The binder, a nanobody, covered a helical surface of a WXG100 family type VII secretion target from Campylobacterales, where aromatic and aliphatic side chains lay beside polar and charged ones.

Target sequence: MAMVHNNPDSMERFANDLRRFIDEIQNALNSLNGAYVALGEDWQDNKRVEFDENMIGISHSISRFSNYADESIHYILRKATELRQYQGS

Starting nanobody: EVQLVESGGGLVQPGGSLTLSCAASGSTSSIYAMAWYRQAPGKKRELVAEITSGGSTEYMDSVKGRFTISRDNAKNSVYLQMNSLRAEDTAVYYCAAFVPRNPFSFTRHWGQGTLVTVSS

Modelled complex:
């Protein structure tokens, strides 16, 4: 039977990776928004309408995920700080 | 343009209840989701509850089981029923509307806020 111990250094690394992931998603969405604006009138059919409707829902879900991830990052960093204070006494 | 007007804030004792209301006017058909946020003095504004036009809901963990978000599509209004109130719930509560400008870009519109104070 394995015992699992909290490691503040590993926790911080994951929190930083998660932060980078969120930033990359936001950058990709911004870039795709730019391409979407540039596309403008060059794609005009019923599939464009369907795409727009689905993408609104997806963009909202990504916003919800980003909020959850941001809160997780803050929790992980606070927890790592608390663990270091306990361990480094 | 979307305008949001909150009401229903006030002073309440711990364990008490309040219902907040938010009426939306203007270009309300463009609203994808409406939400309640709150902000205590000196703290960040935080999401409390959200409801989408399709009826999907989400709550912050600390209010689950105590708060209920609902909406009346005919009146373009959302409500926050707050039960079992605690001192920690004291904040200015803001209504927000999530409005897409295009499928990848959106604007969040804010009301003016309504103060909820939970104090004995």
């Amino acid at each position: 039977m394995a015992m699992v111990h909290n490691n503040p250094d590993s926790m911080e690394r994951f929190a930083n990776d998660l932060r980078r992931f969120i930033d990359e998603i936001q950058n990709a969405l911004n870039s795709l928004n730019g391409a979407y604006v540039a596309l403008g009138e060059d794609w005009q059919d019923n599939k464009r309408v369907e795409f727009d409707e689905n993408m609104i829902g997806i963009s909202h879900s990504i916003s919800r995920f980003s909020n959850y991830a941001d809160e997780s990052i803050h929790y992980i960093l606070r927890k790592a700080t608390e663990l270091r204070q306990y361990q480094g006494s | 343009e979307v305008q949001l007007v909150e009401s229903g804030g006030g002073l309440v004792q711990p364990g008490g209840s309040l219902t907040l209301s938010c009426a939306a006017s203007g270009s309300t058909s463009s609203i994808y989701a409406m939400a309640w946020y709150r902000q205590a003095p000196g703290k960040k504004r935080e999401l409390v509850a959200e409801i989408t036009s399709g009826g999907s809901t989400e709550y912050m963990d600390s209010v689950k089981g105590r708060f209920t978000i609902s909406r009346d599509n005919a009146k373009n209004s959302v409500y926050l029923q707050m039960n079992s109130l605690r001192a920690e719930d004291t904040a200015v509560y803001y209504c927000a509307a999530f409005v897409p400008r295009n499928p990848f870009s959106f604007t969040r519109h804010w009301g003016q806020g309504t103060l909820v104070t939970v104090s004995s």

All structures and binding effects here were computed and would need experimental confirmation. Each mutant was made from the reference, the best design up to that point. Nanobody numbering is sequential.

## Mutant 1: N102R, P103R

In CDR3, N102 hydrogen-bonded to target N33 and touched Y36, while P103 rested against target Y36, D52, M55 and I56, its backbone bonded to S59. The model suggested that two arginines left affinity far lower. No reliable pose emerged; long, charged side chains may have suited this largely nonpolar patch poorly.

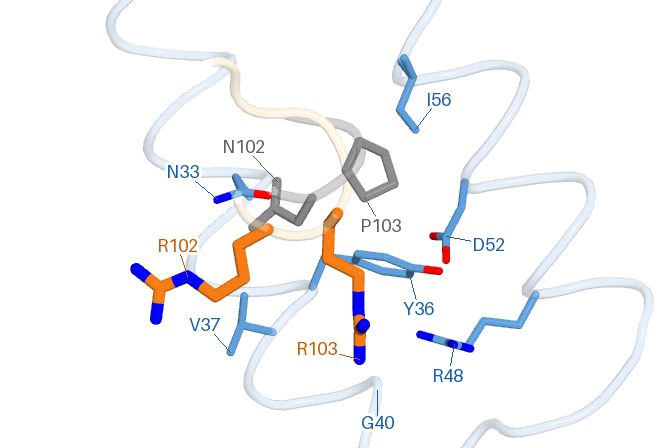
N102R and P103R, old side chains gray and new orange, near target N33, Y36, D52 and I56 in blue. Here and below, any dashes link polar atoms that lie close in one sampled model; only those that persist from model to model count as bonds in the text.

## Mutant 2: E50T

E50, in CDR2, hydrogen-bonded to target H60 and formed a salt bridge with R64. Against the reference, E50T was a far weaker predicted binder. It could not be placed confidently, probably because short, neutral threonine lacked glutamate's reach and charge.

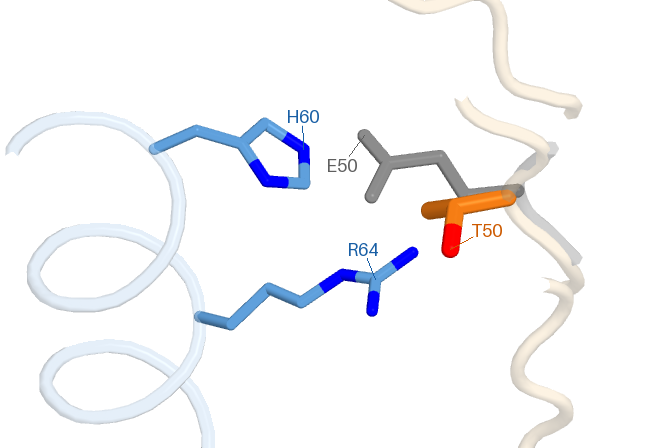
E50T laid onto the earlier pose, beside target H60 and R64.

## Mutant 3: S105D

S105, in CDR3, only grazed target N33. After S105D, the nanobody was expected to bind about as before. Aspartate made equally little contact, so its charge apparently found no partner. Serine stayed.

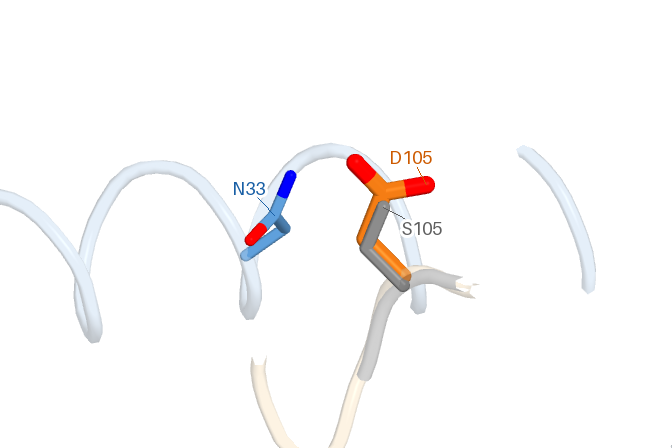
S105D beside target N33.

## Mutant 4: A33N, F98H, N102L

A33, in CDR1, brushed target H60; in CDR3, F98 had no stable contact and N102 met target N33 and Y36. The computed effect of replacing them was strongly unfavorable. No convincing complex formed. Leucine could not supply asparagine's side-chain hydrogen bond, though any of the mutations might have contributed.

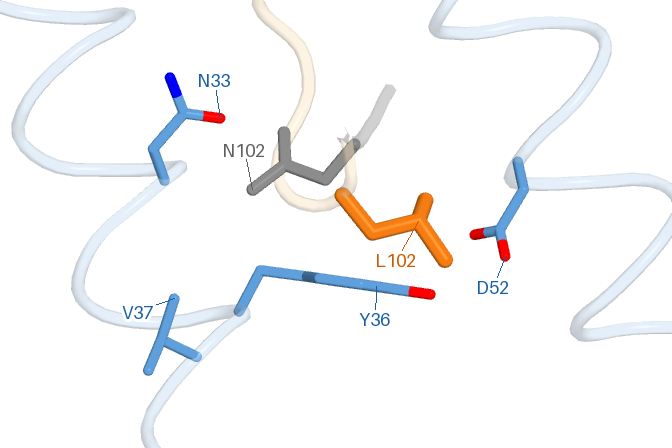
N102L near target N33, Y36, V37 and D52.

## Mutant 5: F104H, F106T

In CDR3, F104 nestled among target L32, N33, Y36, F51 and M55, while F106 lacked a steady partner. Modelling suggested that the pair of mutations lowered affinity. The pose shifted: H104 hydrogen-bonded to target D52, T106 skimmed target I56 and H60, and binder N102 lost its contacts. Polar histidine probably suited the hydrophobic pocket less well.

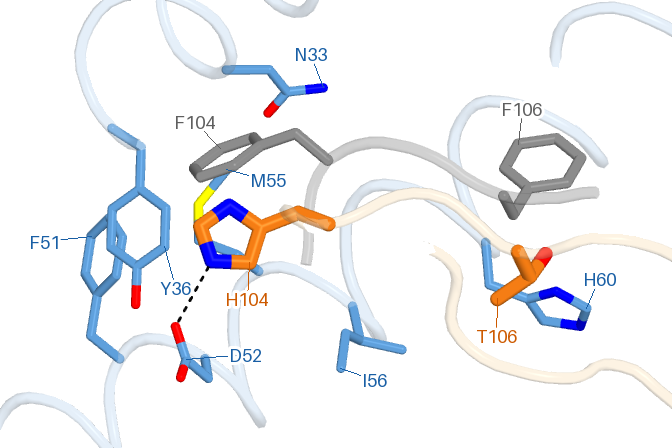
F104H and F106T near target Y36, F51, D52 and H60.

## Mutant 6: Y32A, P100Q

Y32, in CDR1, lay across target I56, G57 and H60, and P100, in CDR3, also touched I56. The double mutant was a much weaker binder in the model. It had no dependable pose; losing either the aromatic ring or proline's rigidity could have been responsible.

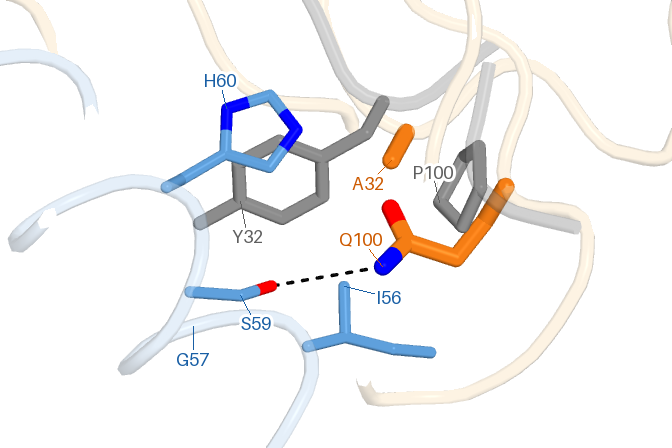
Y32A and P100Q near target I56, G57 and H60.

## Mutant 7: N102T, S105Q, F106H

N102 met target N33 and Y36, S105 grazed that same asparagine, and F106 made no lasting contact. After these mutations, the nanobody was predicted to bind tighter and became the reference. T102 kept the old contacts, both T102 and Q105 hydrogen-bonded to and pressed against target N33, and H106 brushed target I56, S59 and H60. Fuller engagement of target N33 plausibly helped.

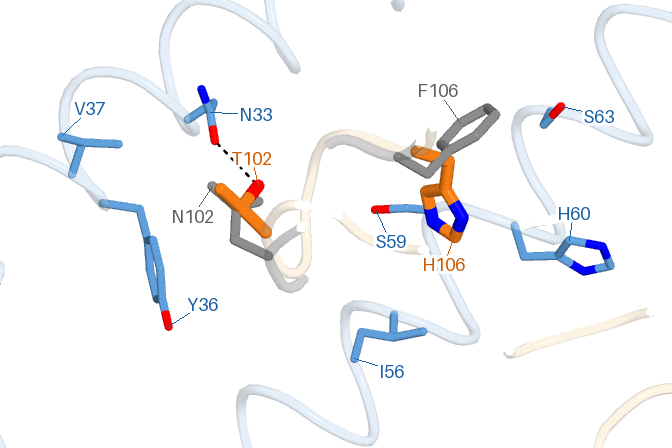
N102T and F106H near target N33, Y36, S59 and H60.

## Mutant 8: A33N, E58Q, H106N

E58, in CDR2, formed a salt bridge with target R64, while A33 and H106 touched lightly around target H60. The mutations were computed to be unfavorable. The binder's new N33 hydrogen-bonded to target H60 and N106 stayed peripheral, but Q58 scarcely reached target R64, and Q105 lost its bond to target N33. Those losses apparently outweighed the gain.

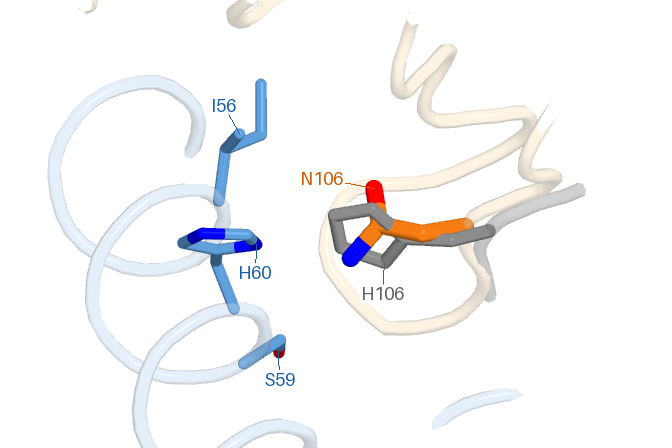
H106N near target I56, S59 and H60.

## Mutant 9: A33N, E58Q, P103D

A33 brushed target H60, E58 paired with target R64, and P103 leaned on target Y36, D52 and M55. The model put this mutant's affinity far below the reference's. No pose was trustworthy. Besides removing a salt bridge, the changes may have brought a repelling negative charge toward target D52.

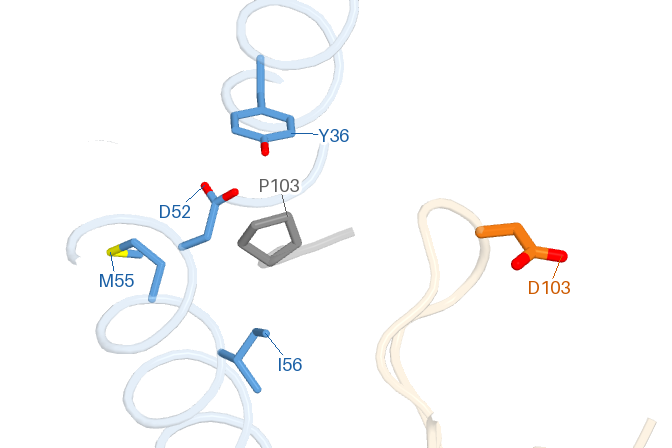
P103D laid onto the earlier pose, near target Y36, D52 and M55.

## Mutant 10: P100L, Q105S, H106Y

P100 touched target I56, Q105 bonded to target N33, and H106 skimmed target I56, S59 and H60. Against the reference, this was a weaker predicted binder. L100 kept proline's contact and Y106 reached target L29, S59 and S63, but S105 lost the hydrogen bond, one possible cause.

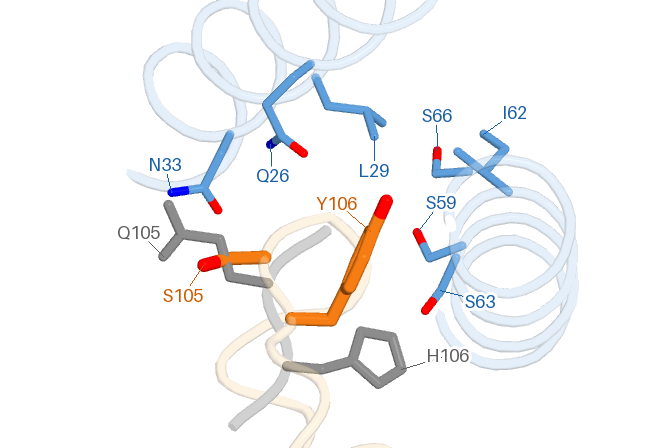
H106Y and Q105S near target L29, N33, S59 and S63.

## Mutant 11: E50A, F98P

E50 held target H60 and R64, and F98 now rested on H60 too. After both mutations, binding was expected to be far looser. The nanobody found no reliable placement. Losing the carboxylate probably mattered, as with E50T, and proline may have distorted CDR3.

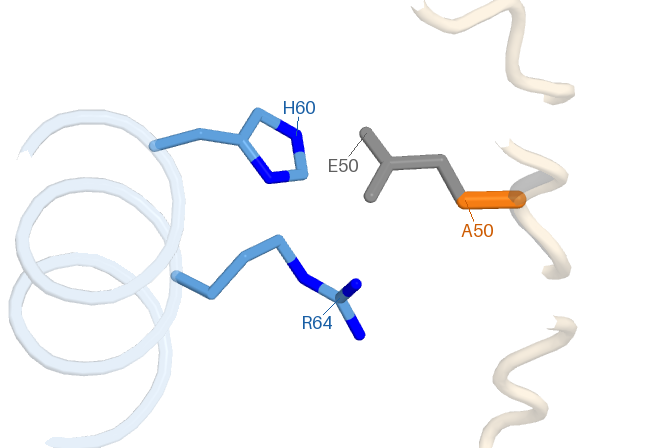
E50A laid onto the earlier pose, beside target H60 and R64.

## Mutant 12: P100I, P103R, F104L

P100 touched target I56, while P103 and F104 shared the patch around target Y36 and M55. The predicted effect of replacing them was severely unfavorable. Without a credible pose the cause remained uncertain, though burying arginine's charge could have been costly.

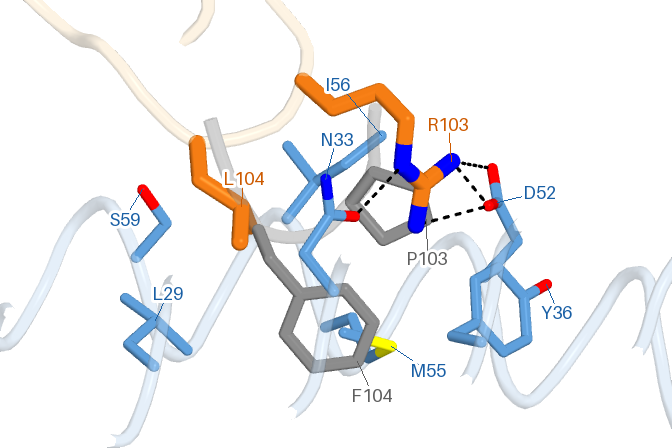
F104L and P103R near target Y36, D52 and M55.

## Mutant 13: P103L, H106F

P103 sat against target Y36, D52 and M55, while H106 only skimmed target I56, S59 and H60. The model suggested that these mutations raised affinity, and both were kept. L103 additionally reached target F51 and I56, and F106 settled onto target I56, S59, H60 and S63. Broader nonpolar packing apparently outweighed the loss of hydrogen bonds from T102 and Q105 to target N33.

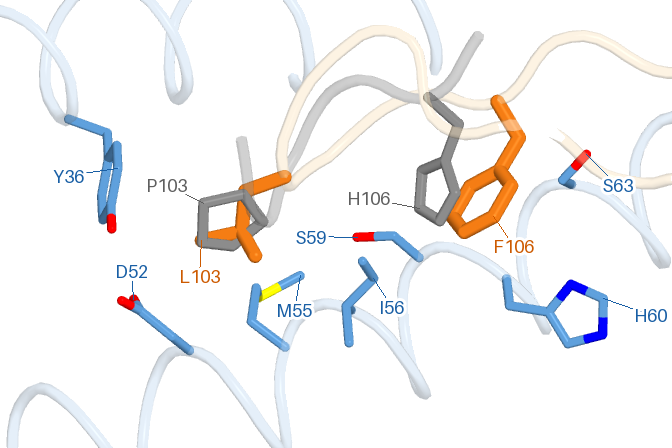
P103L and H106F near target Y36, M55, I56 and H60.

## Mutant 14: R108T

R108, in CDR3, hydrogen-bonded to target N67 and formed a salt bridge with D70. R108T was a stronger predicted binder and became the reference. Threonine kept the hydrogen bond without the bridge, while framework K44 gained contact with target E71, and Q105 with target N30. A shorter side chain may have eased the fit, but the contacts did not clearly explain the gain.

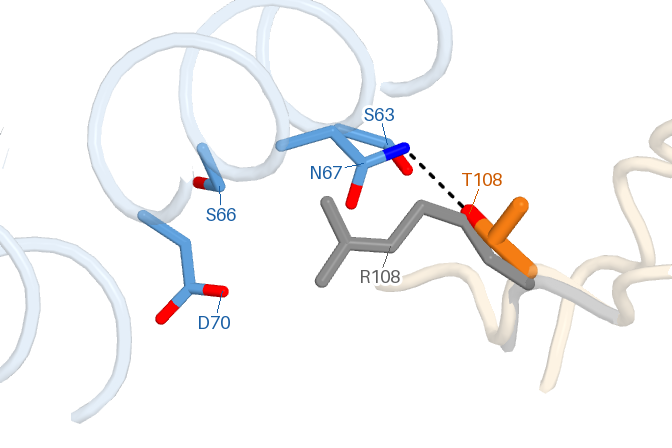
R108T near target S63, S66, N67 and D70.

## Mutant 15: F98Y, R101N, F104N

In CDR3, F98 lay against target H60 and R64, R101 grazed target Q26, and F104 filled its hydrophobic pocket. After these mutations, modelled binding was much looser. Y98 gained a hydrogen bond to target N67, but N101 had no stable partner, N104 touched only target I56, and L103 left target Y36 and F51. Losing the ring at 104 was the likeliest cause.

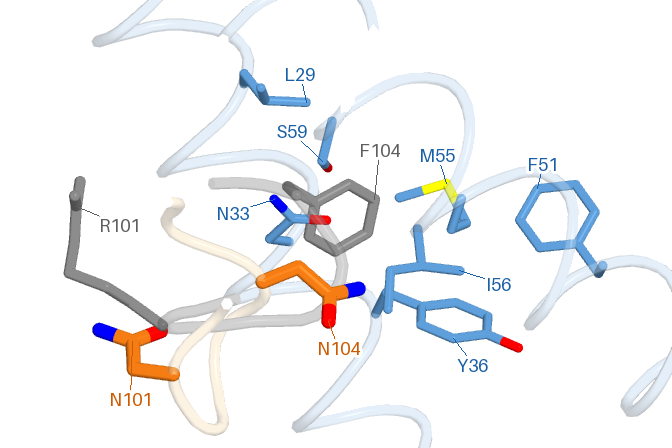
F104N and R101N near target L29, Y36, F51 and I56.

## Mutant 16: E50W, F106Q

E50 engaged target H60 and R64, and F106 covered target I56, S59, H60 and S63. The computed effect of the mutations was strongly unfavorable. No pose was convincing. Tryptophan's bulk presumably could not replace the charge, and glutamine may have weakened packing.

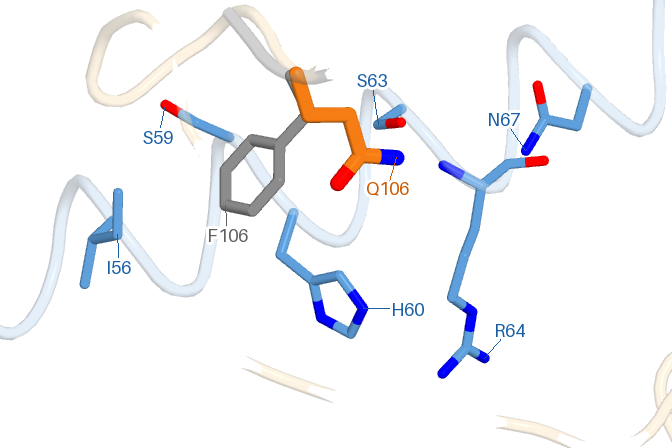
F106Q laid onto the earlier pose, near target I56, S59, H60 and S63.

## Mutant 17: Y32S

Y32 rested on target I56 and H60. The model suggested that Y32S left affinity far lower. This mutation alone prevented confident placement, implying that a small hydroxyl-bearing side chain could not substitute for tyrosine's broad ring.

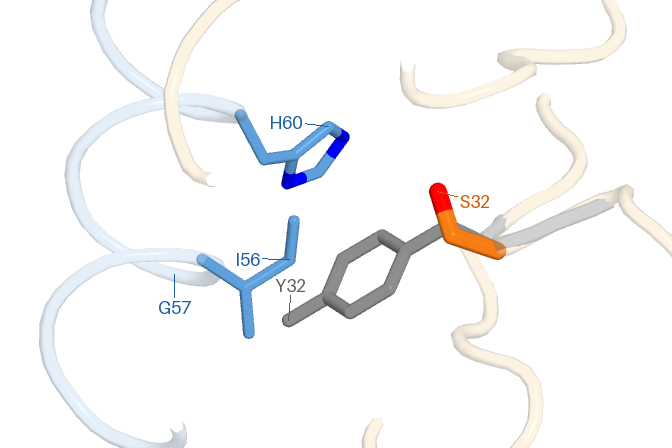
Y32S laid onto the earlier pose, near target I56, G57 and H60.

## Mutant 18: Y32T, L103W

Y32 covered target I56 and H60, while L103 fitted among target Y36, F51, D52, M55 and I56. Against the reference, this mutant was a far weaker predicted binder. It had no reliable pose. Losing tyrosine may have sufficed, so whether tryptophan fitted remained unknown.

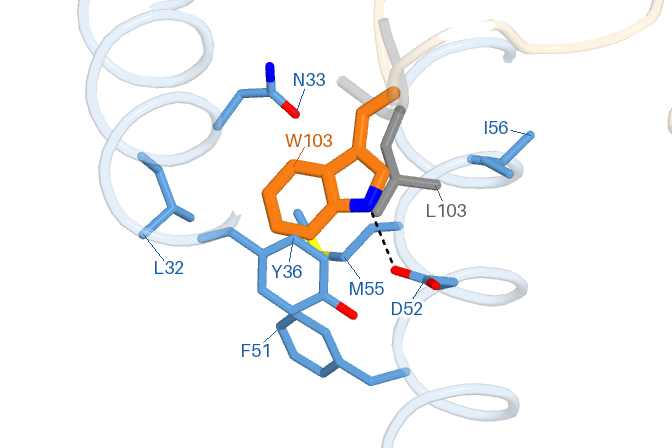
L103W near target Y36, F51, M55 and I56.

## What the predictions favored

The best design was mutant 14, predicted to bind far better than the start. It carried N102T, P103L, S105Q and R108T, with position 106 back at phenylalanine.

Final sequence: EVQLVESGGGLVQPGGSLTLSCAASGSTSSIYAMAWYRQAPGKKRELVAEITSGGSTEYMDSVKGRFTISRDNAKNSVYLQMNSLRAEDTAVYYCAAFVPRTLFQFTTHWGQGTLVTVSS

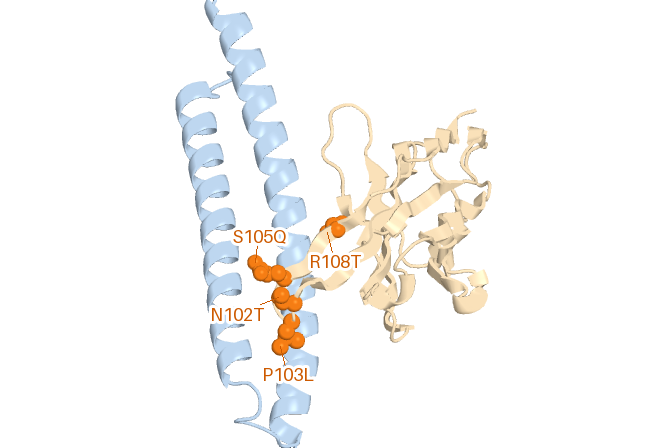
The final complex, target pale blue and binder pale orange, with side chains that differ from the start as orange spheres.

The predictions favored a hydrophobic CDR3, with L103 and F104 against the target's Y36, F51 and M55, and aromatic rings at binder positions 32 and 106 over target I56 and H60. They also favored glutamate at binder positions 50 and 58, both paired with target R64, with E50 bonding to H60 as well. Neutral polar side chains suited the edges: T102 against target N33, Q105 finally hydrogen-bonded to target Q26, and T108 to target N67.

Single mutations argued most clearly against removing the binder's charge at 50 or ring at 32. Combined mutations argued, less directly, against charge at 103 and polar side chains at 104.